The target was a helicase from Streptomyces: MEAIDPGWCPLGWDVAWQRCFTLARIHVRAGGALPEAAGDLVVQGEDLGAWVVAQRQGWDKLSPAQQWLLGSTLGLEPAGPEARPGKLTADQKWALNLRAARQFHDREGHLRPGRKHIERLDIDGQPVDIKLGLFLDNTRRRADRLTPERRAALDQLGMRW

The starting minibinder was: QSEEELDEIEEILFNYWRRTMEMIFEIAEKFGIPDEELKRIMDYALEVHDILFEILQELRRERRR

This is the structural model for those sequences.
Amino acid sequence: MEAIDPGWCPLGWDVAWQRCFTLARIHVRAGGALPEAAGDLVVQGEDLGAWVVAQRQGWDKLSPAQQWLLGSTLGLEPAGPEARPGKLTADQKWALNLRAARQFHDREGHLRPGRKHIERLDIDGQPVDIKLGLFLDNTRRRADRLTPERRAALDQLGMRW
Amino acid sequence: QSEEELDEIEEILFNYWRRTMEMIFEIAEKFGIPDEELKRIMDYALEVHDILFEILQELRRERRR
Repeated sequence: MEAIDPGWCPLGWDVAWQRCFTLARIHVRAGGALPEAAGDLVVQGEDLGAWVVAQRQGWDKLSPAQQWLLGSTLGLEPAGPEARPGKLTADQKWALNLRAARQFHDREGHLRPGRKHIERLDIDGQPVDIKLGLFLDNTRRRADRLTPERRAALDQLGMRW
Repeated sequence: QSEEELDEIEEILFNYWRRTMEMIFEIAEKFGIPDEELKRIMDYALEVHDILFEILQELRRERRR
């Protein structure tokens, strides 16, 4: 038998994680559906919707035991690559930022959000927050580095340079 | 004070739960327990924990009344 180093503990979770997991299990055992977004289910001061989203988005940082428990006992799956911000290529990040810009423009009729504006996208049922104001400001500063296609896409949305 | 005692009991419960889960996963890995049987074992263990946790939360609600 290979001994497991206590300092290496494969579970890797703290009391806060255990508490949210237990609350989610109790909810599902009572016949409830797991929440899909922040604020959808708050139990005993815990936003289980935010917690579930965080587990799906941070799946690769979970221990194998956490992944097994979430998958096998709650039916939870990792979020798609585009919902995991630390896993995106530069092209994928551009596509998400442009999608956020398009959503803002379609709603507001212009592309002049405040500098600190955050636009929320729905990707596969998961909220993803995009720092749209910052993206547009950074893009203006680096406008000479844009491909013609990327510049044209922003021009079509009413980008002010 | 009494809320502090319930907080301490809750921490003990989750530390015990963590150690129990570690043992179950160690045994499953060492003996090659199939996922279907592991899930059955885990469902029993988790049910006991869920019941104990619910009792603790009921005691908290009574204290806050």

All structures and binding changes described here were a model's predictions, not measurements.

The first mutant changed binder Asn15, which grazed target Val15, to Leu. Predicted affinity was essentially unchanged, so the starting design remained the parent, the best design so far and the basis for the next mutant. Leucine found no steady partner, which probably explained its lack of effect.

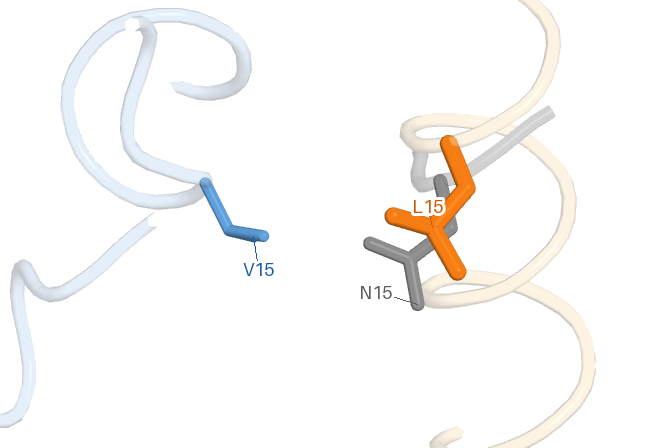
Binder Asn15 (gray) to Leu (orange), with target Val15 in blue. Each close-up shows one of several predicted models, with close polar atoms joined by dashes; a bond that most other predictions lack is treated as absent in the text.

Three binder mutations came together: Trp17 to Arg, Phe25 to Leu and Glu47 to Gln. On the target, the tryptophan had touched Trp13, Gln18 and Phe21, the phenylalanine Ala65, Trp68 and Leu69, and the glutamate Arg29. The combination was predicted to weaken binding. Arginine hydrogen-bonded to target Thr22 but sat near target Arg25, while leucine traded target Leu69 for Trp8 and glutamine kept its contact. Repulsion between the arginines may have contributed, though no mutation was isolated.

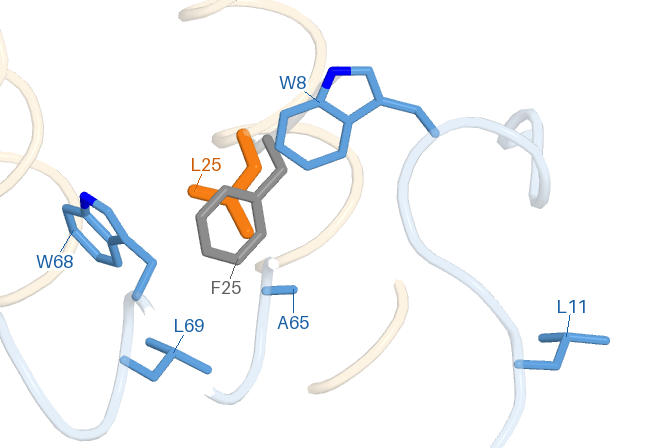
Binder Phe25 to Leu, with target Trp8, Ala65, Trp68 and Leu69.

Binder Phe14, lying against target Val15, Gln18 and Arg19, became Lys. Predicted affinity fell sharply. The mutant could not be placed with confidence, so its contacts offered no explanation. Plausibly, a positive charge was a poor substitute for hydrophobic packing beside an arginine.

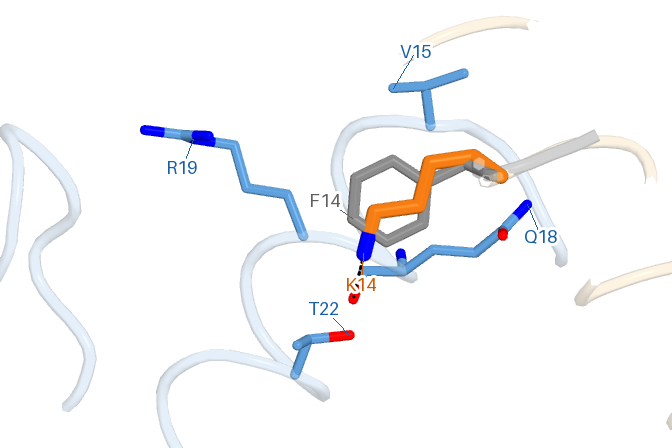
Binder Phe14 to Lys, with target Val15, Gln18 and Arg19.

Binder Glu22, which touched target Cys9 and Leu11, was changed to Gln. Modelled binding stayed about level. Glutamine rested on target Trp13 instead, suggesting that neither the charge nor the original contacts were essential.

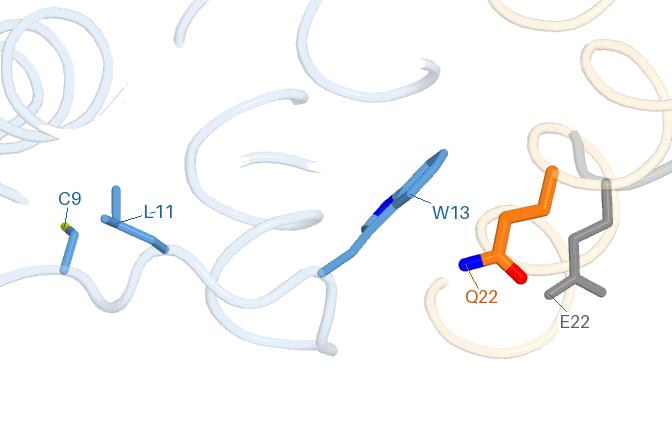
Binder Glu22 to Gln, with target Cys9, Leu11 and Trp13.

In the binder's second helix, Met42 to Leu replaced a side chain spanning target Trp68 and Leu69. This was predicted to destabilize the complex. Leucine reached only Trp68, and binder Leu46 lost target Phe21 and Thr73. The longer, more flexible methionine probably fitted this hydrophobic patch better.

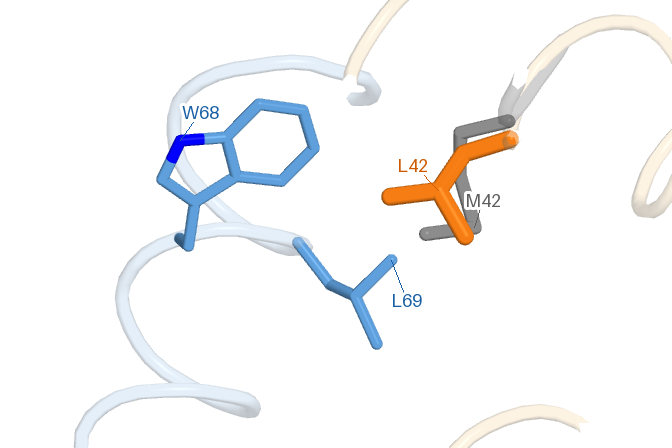
Binder Met42 to Leu, with target Trp68 and Leu69.

The next mutant combined binder Glu26 to Met, Asp35 to Trp and Leu46 to Tyr. On the target, the glutamate had touched Ile4, the aspartate had brushed Trp68, and the leucine had met Phe21, Arg25 and Thr73. Predicted affinity was lower. Tryptophan settled against target Trp68 and methionine scarcely reached target Ile4. Tyrosine gained target Leu69 as binder Met42 lost it, hinting at crowding, though any of the three could have been responsible.

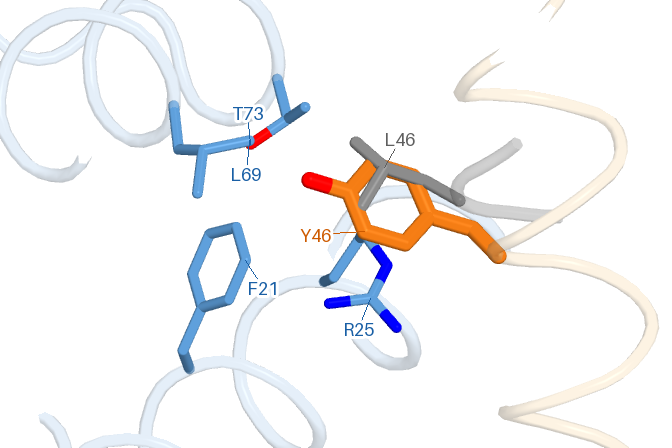
Binder Leu46 to Tyr, with target Phe21, Arg25, Leu69 and Thr73.

Binder Glu26, beside target Ile4, was then mutated alone to Ile. The prediction hardly moved. Isoleucine kept that contact and added target Trp8, so extra hydrophobic contact with this loop apparently mattered little.

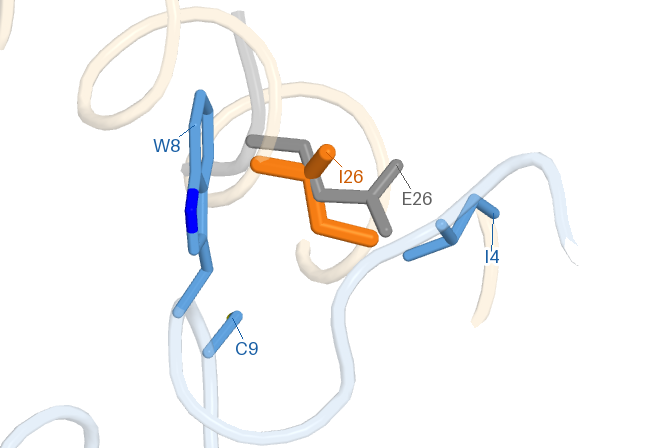
Binder Glu26 to Ile, with target Ile4, Trp8 and Cys9.

Binder Glu10, which formed a salt bridge with target Arg19, became Tyr. The mutation was predicted to weaken binding. The ring leaned on target Val15, which probably failed to compensate for the lost charge pair.

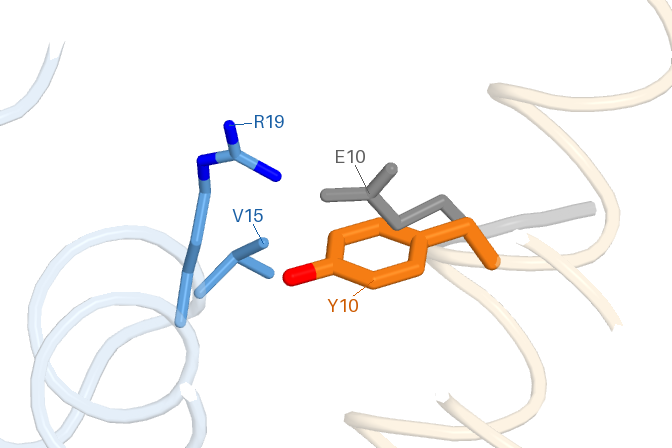
Binder Glu10 to Tyr, with target Val15 and Arg19.

Binder Trp17 to Gln replaced the ring that lay against target Trp13, Gln18 and Phe21. Predicted affinity was higher, and this mutant became the parent. Glutamine hydrogen-bonded to target Gln18, and binder Met21 gained target Leu69. A smaller, neutral side chain may have satisfied a polar partner and let neighbours settle, without the charge that arginine had brought.

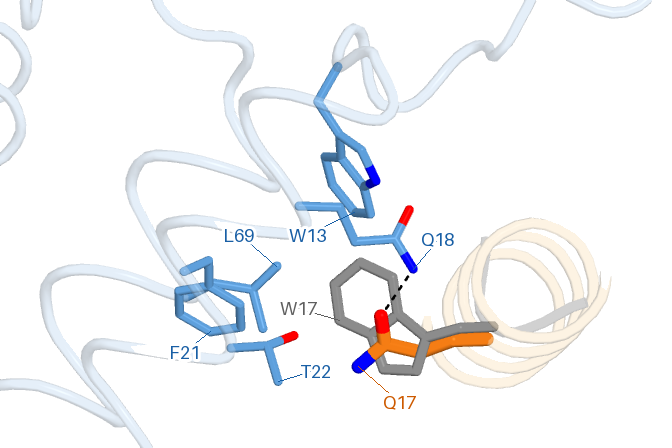
Binder Trp17 to Gln, with target Trp13, Gln18, Phe21 and Leu69.

Binder Phe25, now among target Leu11, Ala65, Trp68 and Leu69, was changed to Tyr. Predicted binding was comparable, and the parent was kept. Tyrosine held target Ala65 and Trp68 and exchanged the two leucines for Pro64, suggesting that either aromatic ring could serve.

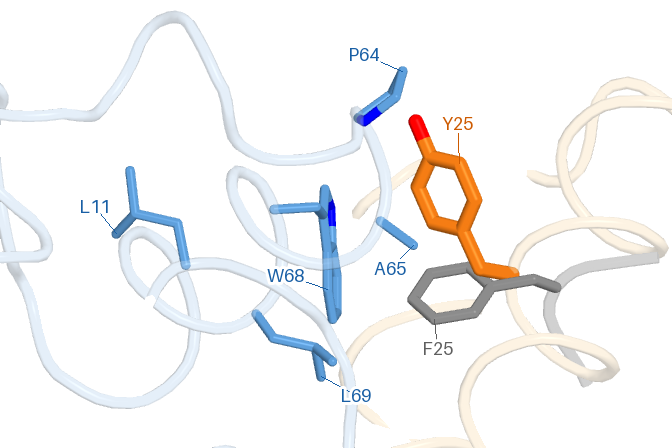
Binder Phe25 to Tyr, with target Pro64, Ala65, Trp68 and Leu69.

Binder Glu22 to Ala shortened a side chain touching target Leu11. The complex was predicted to be about as stable as before. Alanine still reached target Leu11 and added Pro10, again implying that the carboxylate was dispensable.

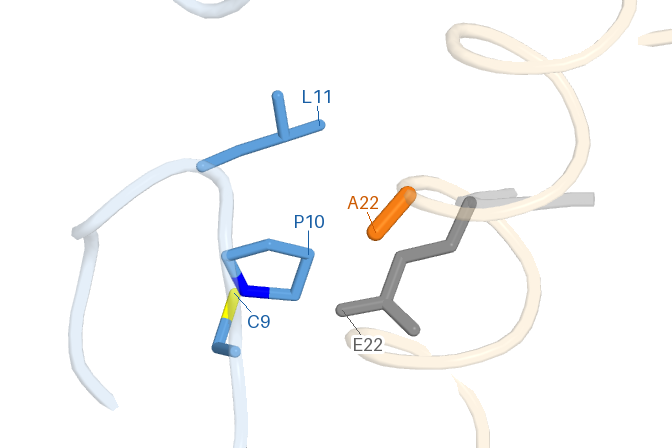
Binder Glu22 to Ala, with target Cys9, Pro10 and Leu11.

Binder Arg18, resting on target Trp13, became Ile. No clear change in affinity was predicted. Isoleucine touched target Trp13, Asp14 and Gln18, but binder Phe14 lost a backbone hydrogen bond and binder Glu47 a salt bridge, so gains and losses may have cancelled.

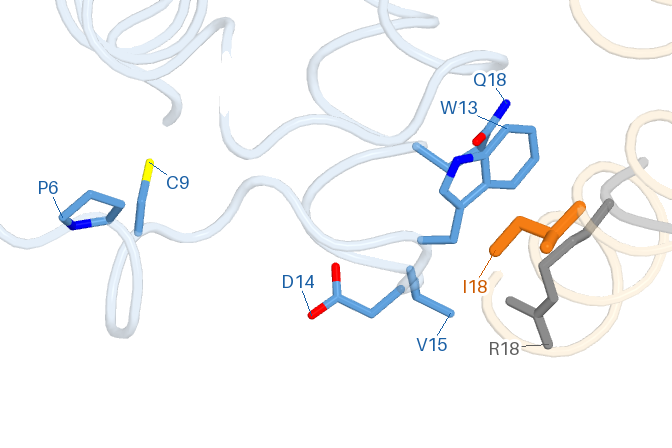
Binder Arg18 to Ile, with target Trp13, Asp14 and Gln18.

Binder Asp50, which formed salt bridges with target Arg25 and Arg29 and touched Ile26, was mutated to Ser. This was predicted to stabilize the complex and was carried forward. Serine stayed against target Ile26, while target Arg25 gained a backbone hydrogen bond with binder Asp43 and a salt bridge with binder Glu47. Removing one of several clustered acids may have freed that arginine to pair more favourably.

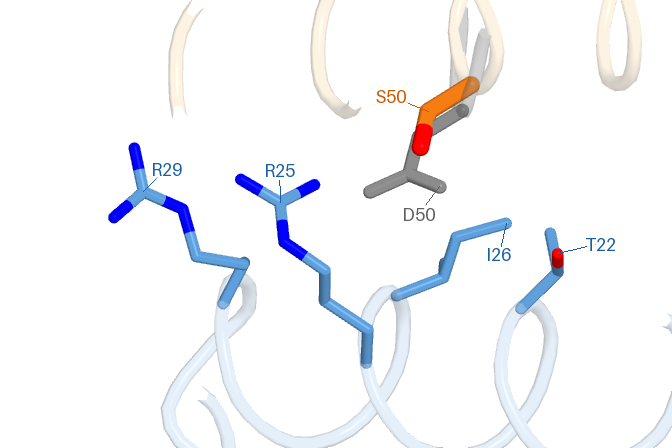
Binder Asp50 to Ser, with target Arg25, Ile26 and Arg29.

Binder Asp43, holding target Arg25 through a salt bridge and that hydrogen bond, was changed to Gln. Predicted affinity was far lower. Glutamine only skimmed target Arg25 and Ser72, suggesting that a neutral amide could not replace the acid as an anchor.

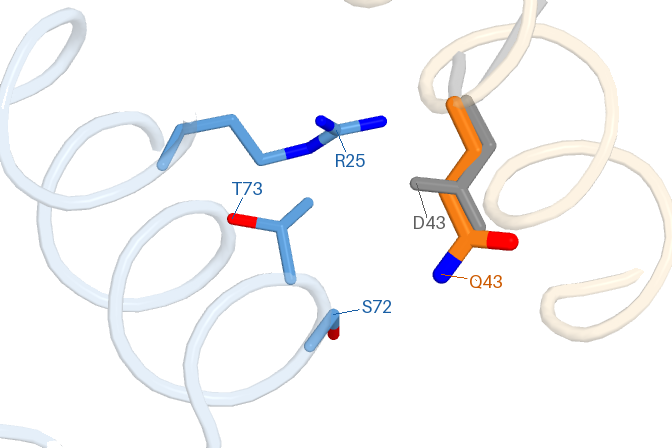
Binder Asp43 to Gln, with target Arg25, Ser72 and Thr73.

Binder Arg18, touching target Trp13 and Gln18 in this parent, became Val. Weaker binding was predicted. Valine retained both partners, and contacts elsewhere were both gained and lost. These shifts did not clearly explain the decline, particularly as an earlier parent had tolerated isoleucine.

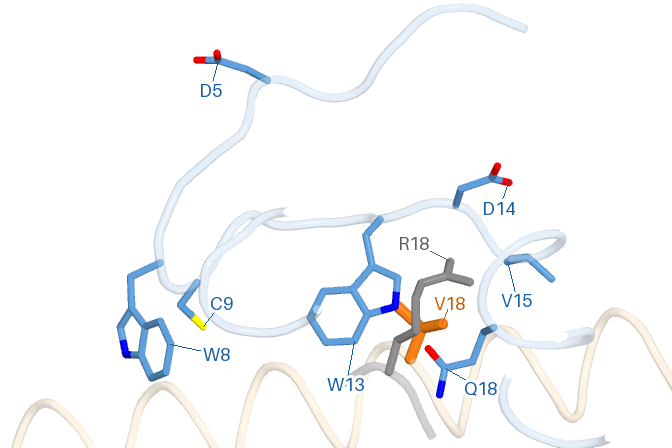
Binder Arg18 to Val, with target Trp13 and Gln18.

Another mutant joined binder Glu22 to Met, Leu38 to Val and Asp43 to Gly, at positions contacting target Leu11, Trp68 and Arg25, respectively. Together they were predicted to destabilize the complex severely. Methionine moved to target Trp13, valine kept its partner, and glycine all but lost the arginine. The missing salt bridge was the likeliest cause, given the glutamine result at position 43, but the effects were not separated.

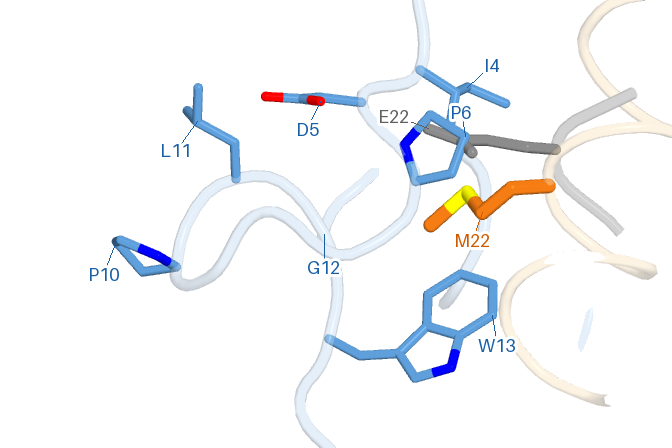
Binder Glu22 to Met, with target Leu11 and Trp13.

Binder Met21, in contact with target Trp13 and Leu69, was changed to Ile. The mutation was predicted to strengthen binding and entered the parent. Isoleucine kept the same partners, while binder Asp35 gained target Trp68 and binder Phe25 lost target Leu69. A stiffer, branched side chain may have fitted better, though the contacts alone did not show why.

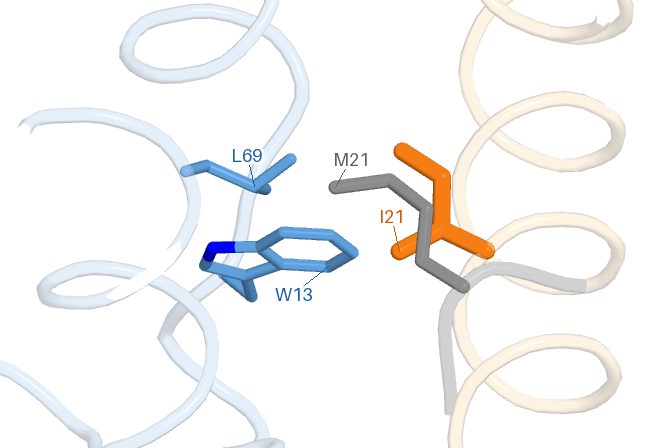
Binder Met21 to Ile, with target Trp13 and Leu69.

Binder Glu8 to Arg, Phe14 to Leu and Glu47 to Asp were tried together. The first position had no steady target contact, the second touched target Val15, Gln18, Arg19 and Thr22, and the third paired with target Arg25 and Arg29. Predicted affinity rose, and all three were kept. Arginine found no lasting partner, leucine retained all but Thr22, aspartate preserved both salt bridges, and binder Gln17 gained a hydrogen bond to target Thr22. No single mutation could be credited, but leucine apparently supplied hydrophobic packing that lysine could not.

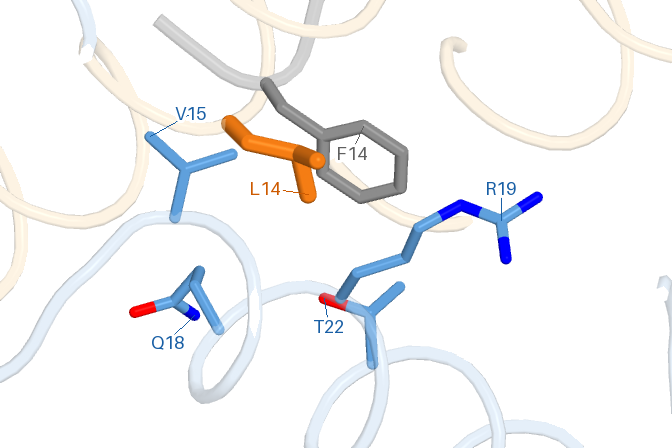
Binder Phe14 to Leu, with target Val15, Gln18, Arg19 and Thr22.

That mutant was the best design overall, with a confidently modelled interface and far higher predicted affinity than the start: QSEEELDRIEEILLNYQRRTIEMIFEIAEKFGIPDEELKRIMDYALDVHSILFEILQELRRERRR

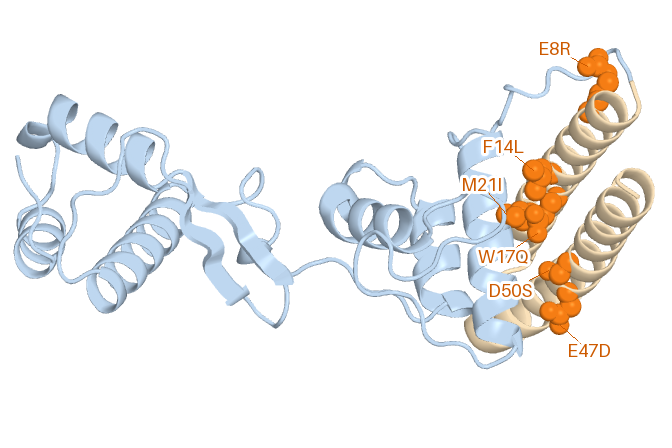
The final complex, with the target pale blue, the binder pale orange and side chains differing from the start as orange spheres.

Overall, the predictions favoured acids facing the target's arginines: binder Glu10 for target Arg19, binder Asp43 for target Arg25, and Glu or Asp at binder position 47 for target Arg25 and Arg29. At binder position 50, however, serine was preferred to another acid. They also favoured hydrophobic binder residues of suitable shape: Leu or Phe at 14 against target Val15, Ile at 21 against target Trp13 and Leu69, and an aromatic ring at 25 with Met at 42 over target Trp68. Binder position 17 did best with neutral, polar Gln facing target Gln18 and Thr22, while positions 15, 22 and 26 tolerated the single mutations tried. The predictions argued against removing the binder's acids at 10 or 43, against Lys at 14, Val at 18 or Leu at 42, and, less certainly, against positive charge at 17.